# Mutational analysis of a minibinder against an Acidimicrobiia thioesterase

The target was a thioesterase from Acidimicrobiia.

Target sequence: MSNSPLAVYRASVLESWIDYNGHMNEGYYAVAFGDATDAYLIHAGFDDRYRIDIGGTFYTVETHIRYLRELQLGDPLLFRTTVLGVDAKKLHLFHSMVHETAGFEAATQEAFLLHVDMGVAKVTPMADDLLGSMESDRDAHSHHWPEGAGNSIRSLRSSQ

Starting minibinder sequence: GLKEGSDYEEITMTDKDGNQVILEIYSRLRKLDDDGNWVFTVTINKKIIDPDGKVKASTHQRMFFIDDDDDDSEYSFNYDNVEDFIEGVLRS

Computed backbone of the complex, before any changes:
């Protein structure tokens, strides 16, 4: 049973992420948030067996990143993930990227994802066990949304 | 029909508080396969700069619009959905 927000992913700012000014390049914020989304999906039960047995995957179809503070080589990052919404076909996540030792929020991302059948490339319902896991996280998070969460992406429609 | 392509547009305006609002809008239409499936991607970098020249906000927003059997969805590729996305970013 997960609590809000989830801390399922950590990273350090890599040398390959740094521009020649010594700061993390904006494009690599998106890469790091993508890794946090992957970590959440795995936490919820989306693994290699799910992909093989069910044939489904998730496509990120909308993102919104806020850049709050610059980061430098080696900065330790903690990603805190909130499930803002989920239904059989849709997942709405909020990630906070925190400098783990200094305690400041460097960036945030809202992400809207669709569950897709790989064989026919169509939006399809996710398996019940996966949906149940994500609904449990959504319910655990429903009264503890981070400041500003849910304000940037208007596309989520809930069938709940 | 449709042709693959990219476009760029910059919009600059002043908001009610005197801040400069700059949108850099990138779009790309891409063919996914030979079966007539397409993806339209819109990426918007937004900066809000106060009258003193300081950046108050910097955001990056991206949306993929796809052909899908559910034409009612907000992610379907059509003009109204694209316009709503861009307007939402401008007004946020």
């Amino acid at each position: 049973m997960s609590n809000s927000p989830l801390a399922v992913y950590r990273a350090s700012v890599l040398e390959s992420w740094i521009d020649y000014n010594g700061h993390m390049n904006e494009g690599y914020y998106a890469v790091a948030f993508g890794d946090a989304t992957d970590a959440y999906l795995i936490h919820a039960g989306f693994d290699d067996r799910y992909r093989i047995d069910i044939g489904g995957t998730f496509y990120t179809v909308e993102t919104h990143i806020r850049y709050l503070r610059e980061l430098q080589l080696g900065d330790p990052l903690l990603f805190r993930t909130t499930v803002l919404g989920v239904d059989a076909k849709k997942l709405h996540l909020f990630h906070s990227m925190v400098h783990e030792t200094a305690g400041f929020e460097a960036a945030t991302q809202e992400a809207f994802l669709l569950h897709v059948d790989m064989g026919v490339a169509k939006v399809t319902p996710m398996a019940d066990d996966l949906l149940g896991s994500m609904e449990s996280d959504r319910d655990a998070h429903s009264h503890h949304w981070p400041e500003g969460a849910g304000n940037s992406i208007r596309s989520l429609r809930s069938s709940q | 029909g449709l042709k693959e392509g990219s476009d760029y547009e910059e919009i600059t305006m002043t908001d009610k508080d005197g801040n400069q609002v700059i949108l850099e809008i990138y779009s790309r239409l891409r063919k996914l396969d030979d079966d007539g499936n397409w993806v339209f991607t819109v990426t918007i970098n937004k900066k809000i700069i106060d009258p003193d020249g300081k950046v108050k906000a910097s955001t990056h927003q991206r949306m993929f619009f796809i052909d899908d059997d559910d034409d009612d969805s907000e992610y379907s590729f059509n003009y109204d959905n694209v316009e709503d996305f861009i307007e939402g970013v401008l007004r946020s």

All structures and changes in binding described here were predicted by computation, and none was confirmed experimentally.

## Q61L and Y75F

The predicted consequence of Q61L and Y75F was greatly weakened binding. Q61, on the binder's fourth strand, had hydrogen-bonded to target E62 and the S152 backbone and rested against H64, while binder loop residue Y75 touched target L114. Both mutations removed hydrogen-bonding groups, but the complex could not be modelled reliably, and their effects were inseparable.

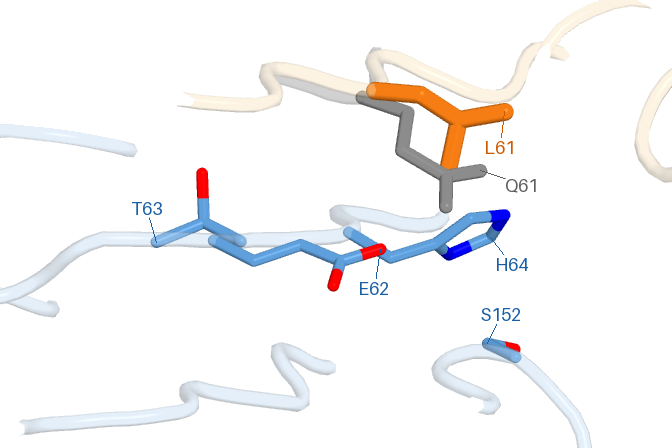
Q61L overlaid on the parent pose near target E62, H64 and S152, with the old side chain gray, the new one orange and target residues blue. Throughout, dashed lines are the polar contacts of just the one model drawn; the discussion ignores those that don't recur across predictions.

## D68E

D68E was predicted to lower affinity for the target. The loop aspartate had only grazed target V123, and the longer glutamate found no stable partner, although binder F64 gained contact with target T60. These small changes did not explain the loss.

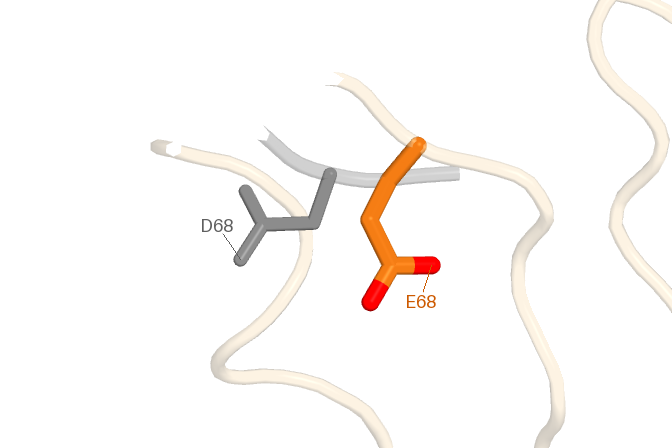
D68E with the parent overlaid on the new pose and no target residue close enough to draw.

## Y75G and F85L

Y75G with F85L was a large loss for predicted binding, leaving no dependable pose. The mutations removed two aromatic rings, one against target L114 and the other, on the binder's helix, against target E62. Lost packing or a more flexible loop may have been responsible.

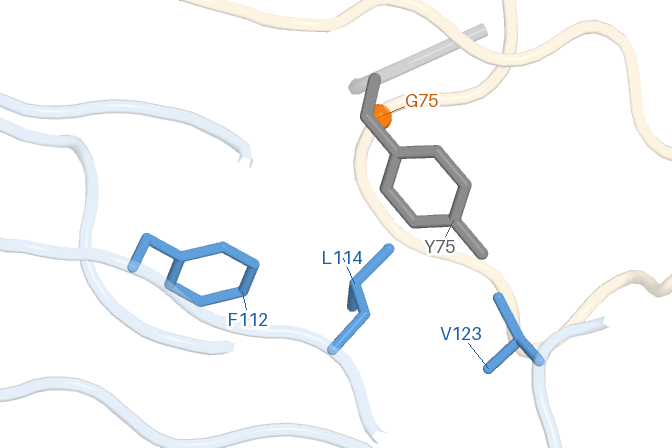
Y75G beside target F112, L114 and V123.

## Q61Y

With Q61Y alone, computed binding went sharply down, and the binder could not be placed with confidence. A bulky ring probably could not reproduce the glutamine's hydrogen bonds to target E62 and S152 while fitting beside H64.

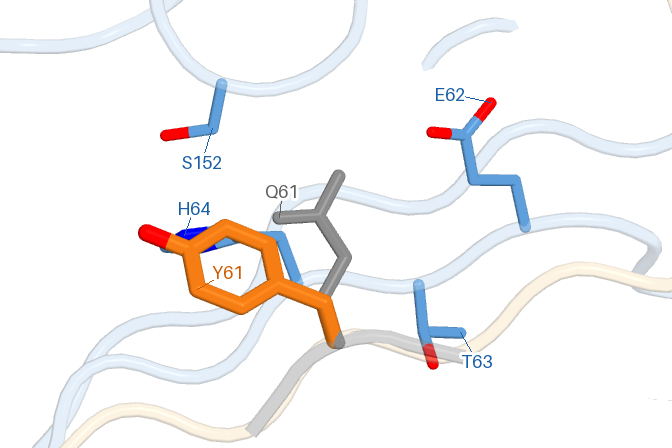
Q61Y overlaid on the parent pose near target E62, H64 and S152.

## D68K and Y75K

The modelled consequence of D68K and Y75K was essentially preserved binding. Neither lysine kept the earlier contacts with target V123 and L114, but the pose shifted and binder N78 met target R154. The ring at binder position 75 thus appeared dispensable in this setting, and the parent sequence was retained.

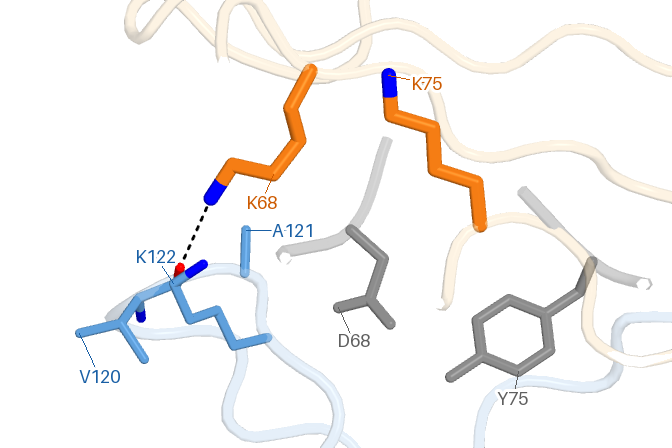
D68K and Y75K near target V120, A121 and K122, with the parent overlaid on the new pose.

## D68H and Y75W

D68H with Y75W left predicted affinity about as it was. The histidine hydrogen-bonded to the backbone of target A121, and the tryptophan spread beyond L114 to target Y59, V116, K122 and V123. Binder D70 and E74 formed salt bridges with target K122 and K89, while binder S58 lost its packing against target Y67. The broader loop contacts brought no net benefit, and neither mutation was kept.

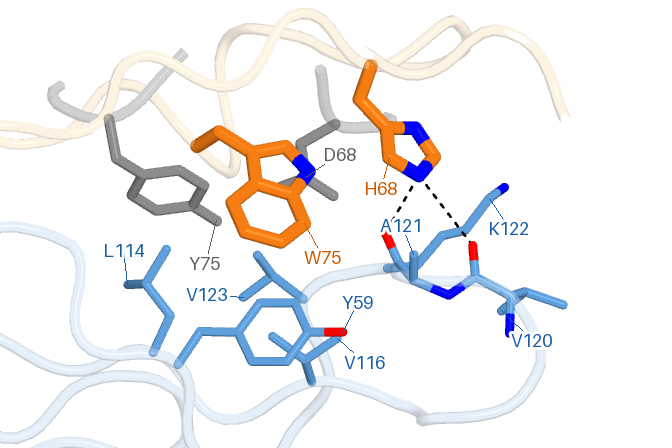
D68H and Y75W near target Y59, L114, A121 and V123, with the parent overlaid on the new pose.

## S58V and Q61Y

S58V with Q61Y was a major loss for computed binding and gave no credible complex. On the fourth strand, S58 had lain against target Y67 and paired with its backbone. Because Q61Y alone had a similar effect, this design revealed little about the valine.

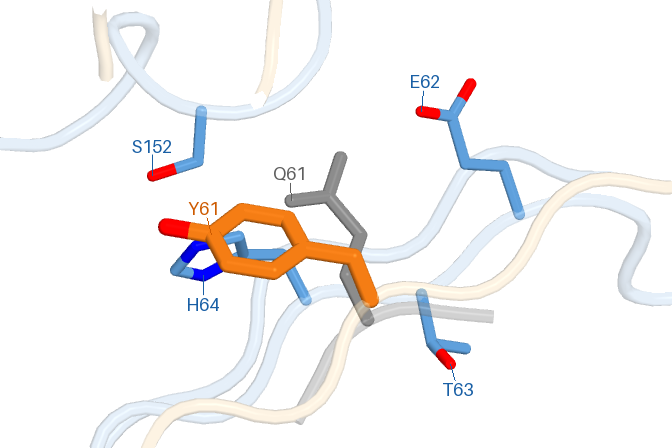
Q61Y from the double mutant, overlaid on the parent pose near target E62, H64 and S152.

## E74G

With E74G, predicted binding stayed roughly level. Removing the loop side chain ended its contact with target S155, while binder N78 reached target F112. The glutamate seemed to contribute little, and the parent sequence stood.

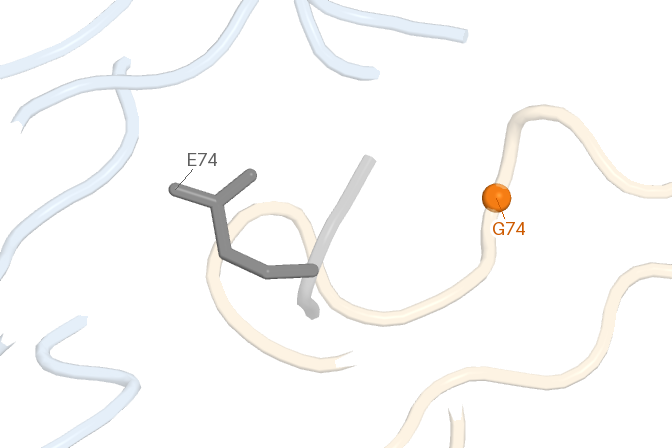
E74G with the parent overlaid on the new pose and no target residue within drawing range.

## H60W and E74H

The expected consequence of H60W and E74H was much weaker binding, with no trustworthy pose. Binder H60 had paired with the backbone of target I65 and nestled against I65 and Y67. Tryptophan may have crowded this strand pairing, although a contribution from E74H, beside target S155, could not be excluded.

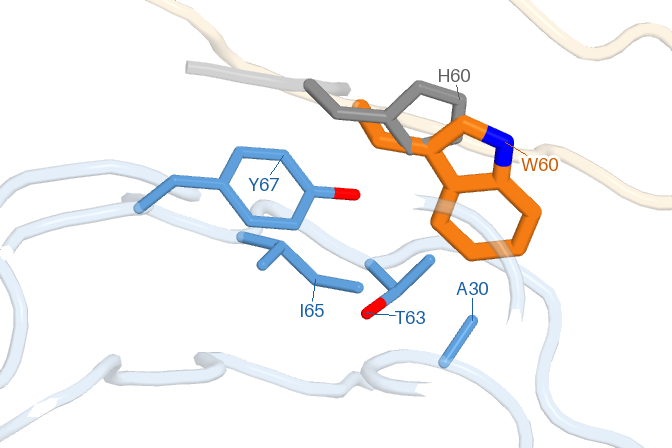
H60W among target A30, T63, I65 and Y67.

## H60Y

H60Y was predicted to weaken affinity, and the pose again became uncertain. Together with the tryptophan design, this suggested that the space beside target I65 and Y67 accommodated histidine better than larger rings.

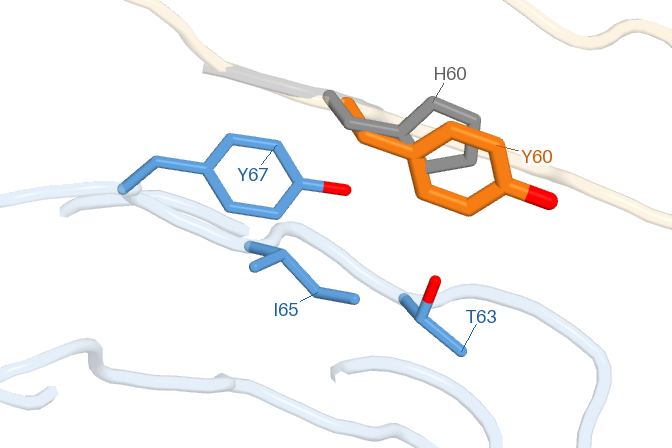
H60Y beside target T63, I65 and Y67.

## E74P

E74P was a gain for predicted binding and entered the parent sequence. Proline kept the contact with target S155, while binder H60 lost its packing against target I65. Since glycine had been neutral, the benefit more plausibly came from a stiffer loop than from removing the charge.

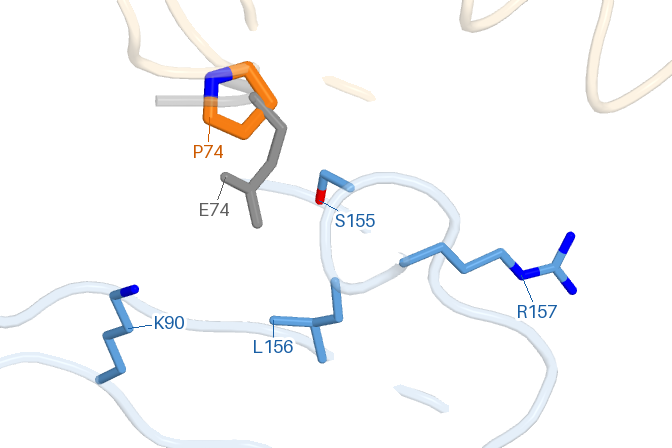
E74P near target K90, S155, L156 and R157.

## G88D

With G88D, computed binding scarcely moved. This helix position exchanged a backbone hydrogen bond to target R154 for a salt bridge with R157. The pose shifted, restoring binder H60 against target I65 but breaking the salt bridge between binder K47 and target E26. Gains and losses apparently balanced, and the mutation was not adopted here.

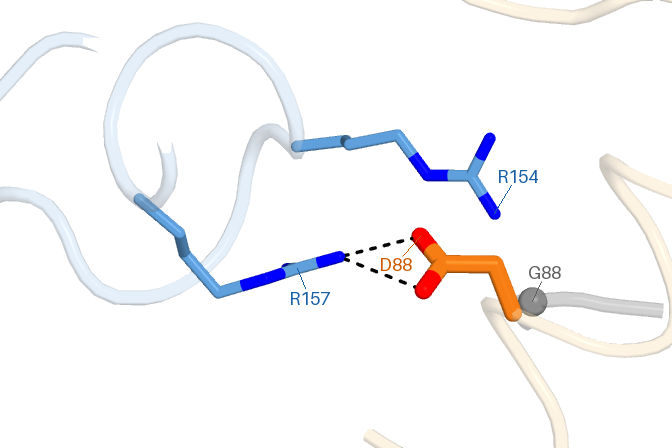
G88D beside target R154 and R157.

## F85E

The predicted consequence of F85E was weakened binding. The phenylalanine had lightly touched target E62 and R154. Glutamate formed a salt bridge with R154 but brought its negative charge close to E62, and the shifted pose lost the pairing of binder K47 with target E26. These costs probably outweighed the new contacts.

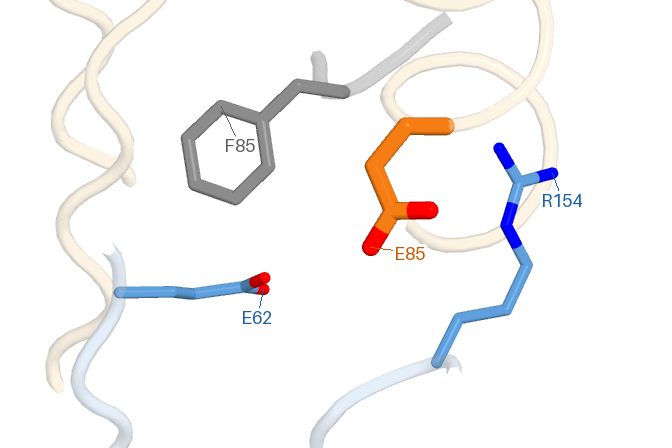
F85E near target E62 and R154.

## V89A

V89A improved modelled affinity and was carried forward. The helix valine had only brushed target R154, and alanine made no lasting contact, but binder Y75 now reached target E62. The smaller side chain may have let neighbouring residues settle more favorably.

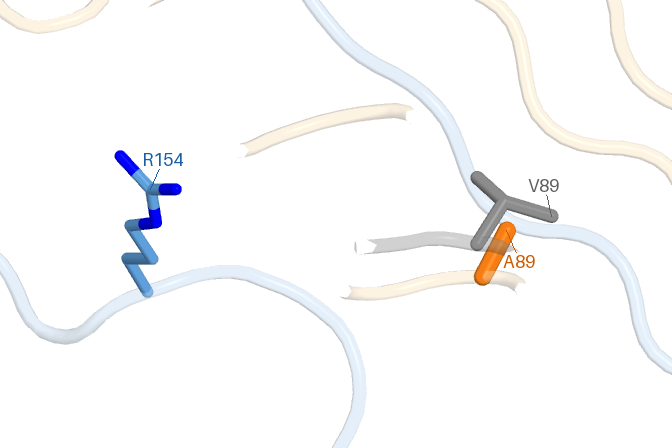
V89A near target R154.

## S58V and G88D

S58V with G88D was a gain for predicted binding, and both joined the parent sequence. The fourth strand slid by one residue, so that binder A57 replaced position 58 in pairing with target Y67, and binder T59 replaced H60 opposite target I65. V58 now lay against target H64 and R66, where T59 had been, and binder L32 and N37 reached target Y59 and A121.

Binder position 88 had no steady contact before or after. Valine favors strands and may have encouraged the new register, but it was never tested alone, so the gain belonged to the pair.

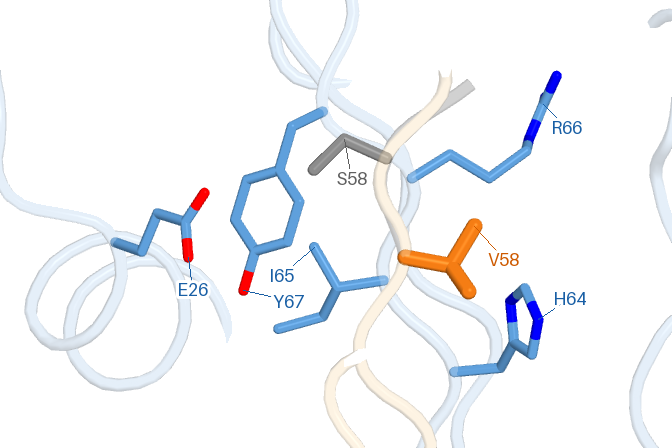
S58V near target H64, I65, R66 and Y67.

## T59R

With T59R, predicted binding fell steeply. Besides pairing with target I65, the threonine had hydrogen-bonded to and rested against Y67. Arginine instead lay against target R66, the strand returned to its earlier register, and the new contacts of binder L32, N37 and A57 disappeared. The long, charged side chain probably did not fit the threonine's site.

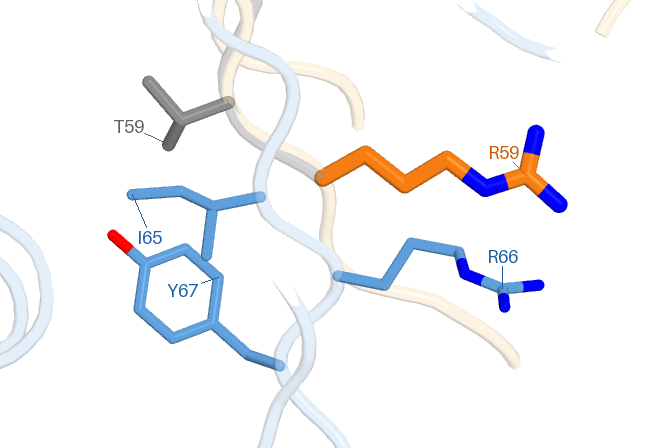
T59R beside target I65, R66 and Y67.

## V58T and T59S

The computed consequence of V58T and T59S was severely weakened binding, without a reliable pose. V58T put a hydroxyl into the contact with target H64 and R66, while T59S kept a hydroxyl but removed a methyl group near target Y67. Reduced nonpolar packing was a plausible cause, though neither mutation was isolated.

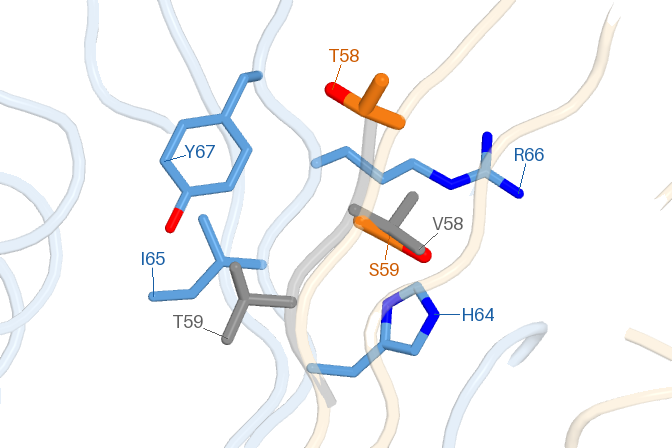
V58T and T59S along target H64, I65, R66 and Y67.

## S58V, E74P, G88D and V89A combined

The best design carried these four mutations and was predicted to bind far better than the starting sequence, with a confidently modelled interface.

Final sequence: GLKEGSDYEEITMTDKDGNQVILEIYSRLRKLDDDGNWVFTVTINKKIIDPDGKVKAVTHQRMFFIDDDDDDSPYSFNYDNVEDFIEDALRS

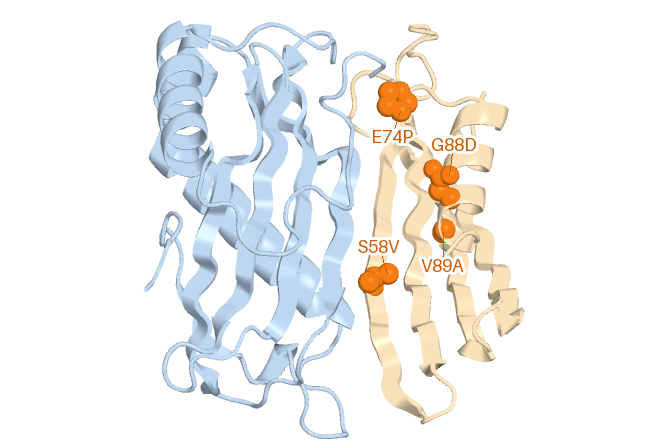
The final complex, with the target pale blue, the binder pale orange and the mutated side chains as orange spheres.

The predictions favored a binder strand running along the target's own, with binder A57, T59, Q61 and M63 pairing through their backbones with target Y67, I65, T63 and V61. They favored compact, branched side chains at binder positions 58 and 59: valine against target H64 and R66, and threonine against Y67. Polar binder residues H60, R62 and Y75 engaged target E62, while hydrophobic L32, M63 and F65 covered target Y59 and V61. Beyond the strand, proline at binder position 74 and a small residue at 89 were preferred.

The predictions disfavored larger rings at binder positions 60 and 61, at least in the original register, as well as arginine at 59, the combined V58T and T59S mutations, and a negative charge near target E62. Additional peripheral contacts did not by themselves improve predicted binding.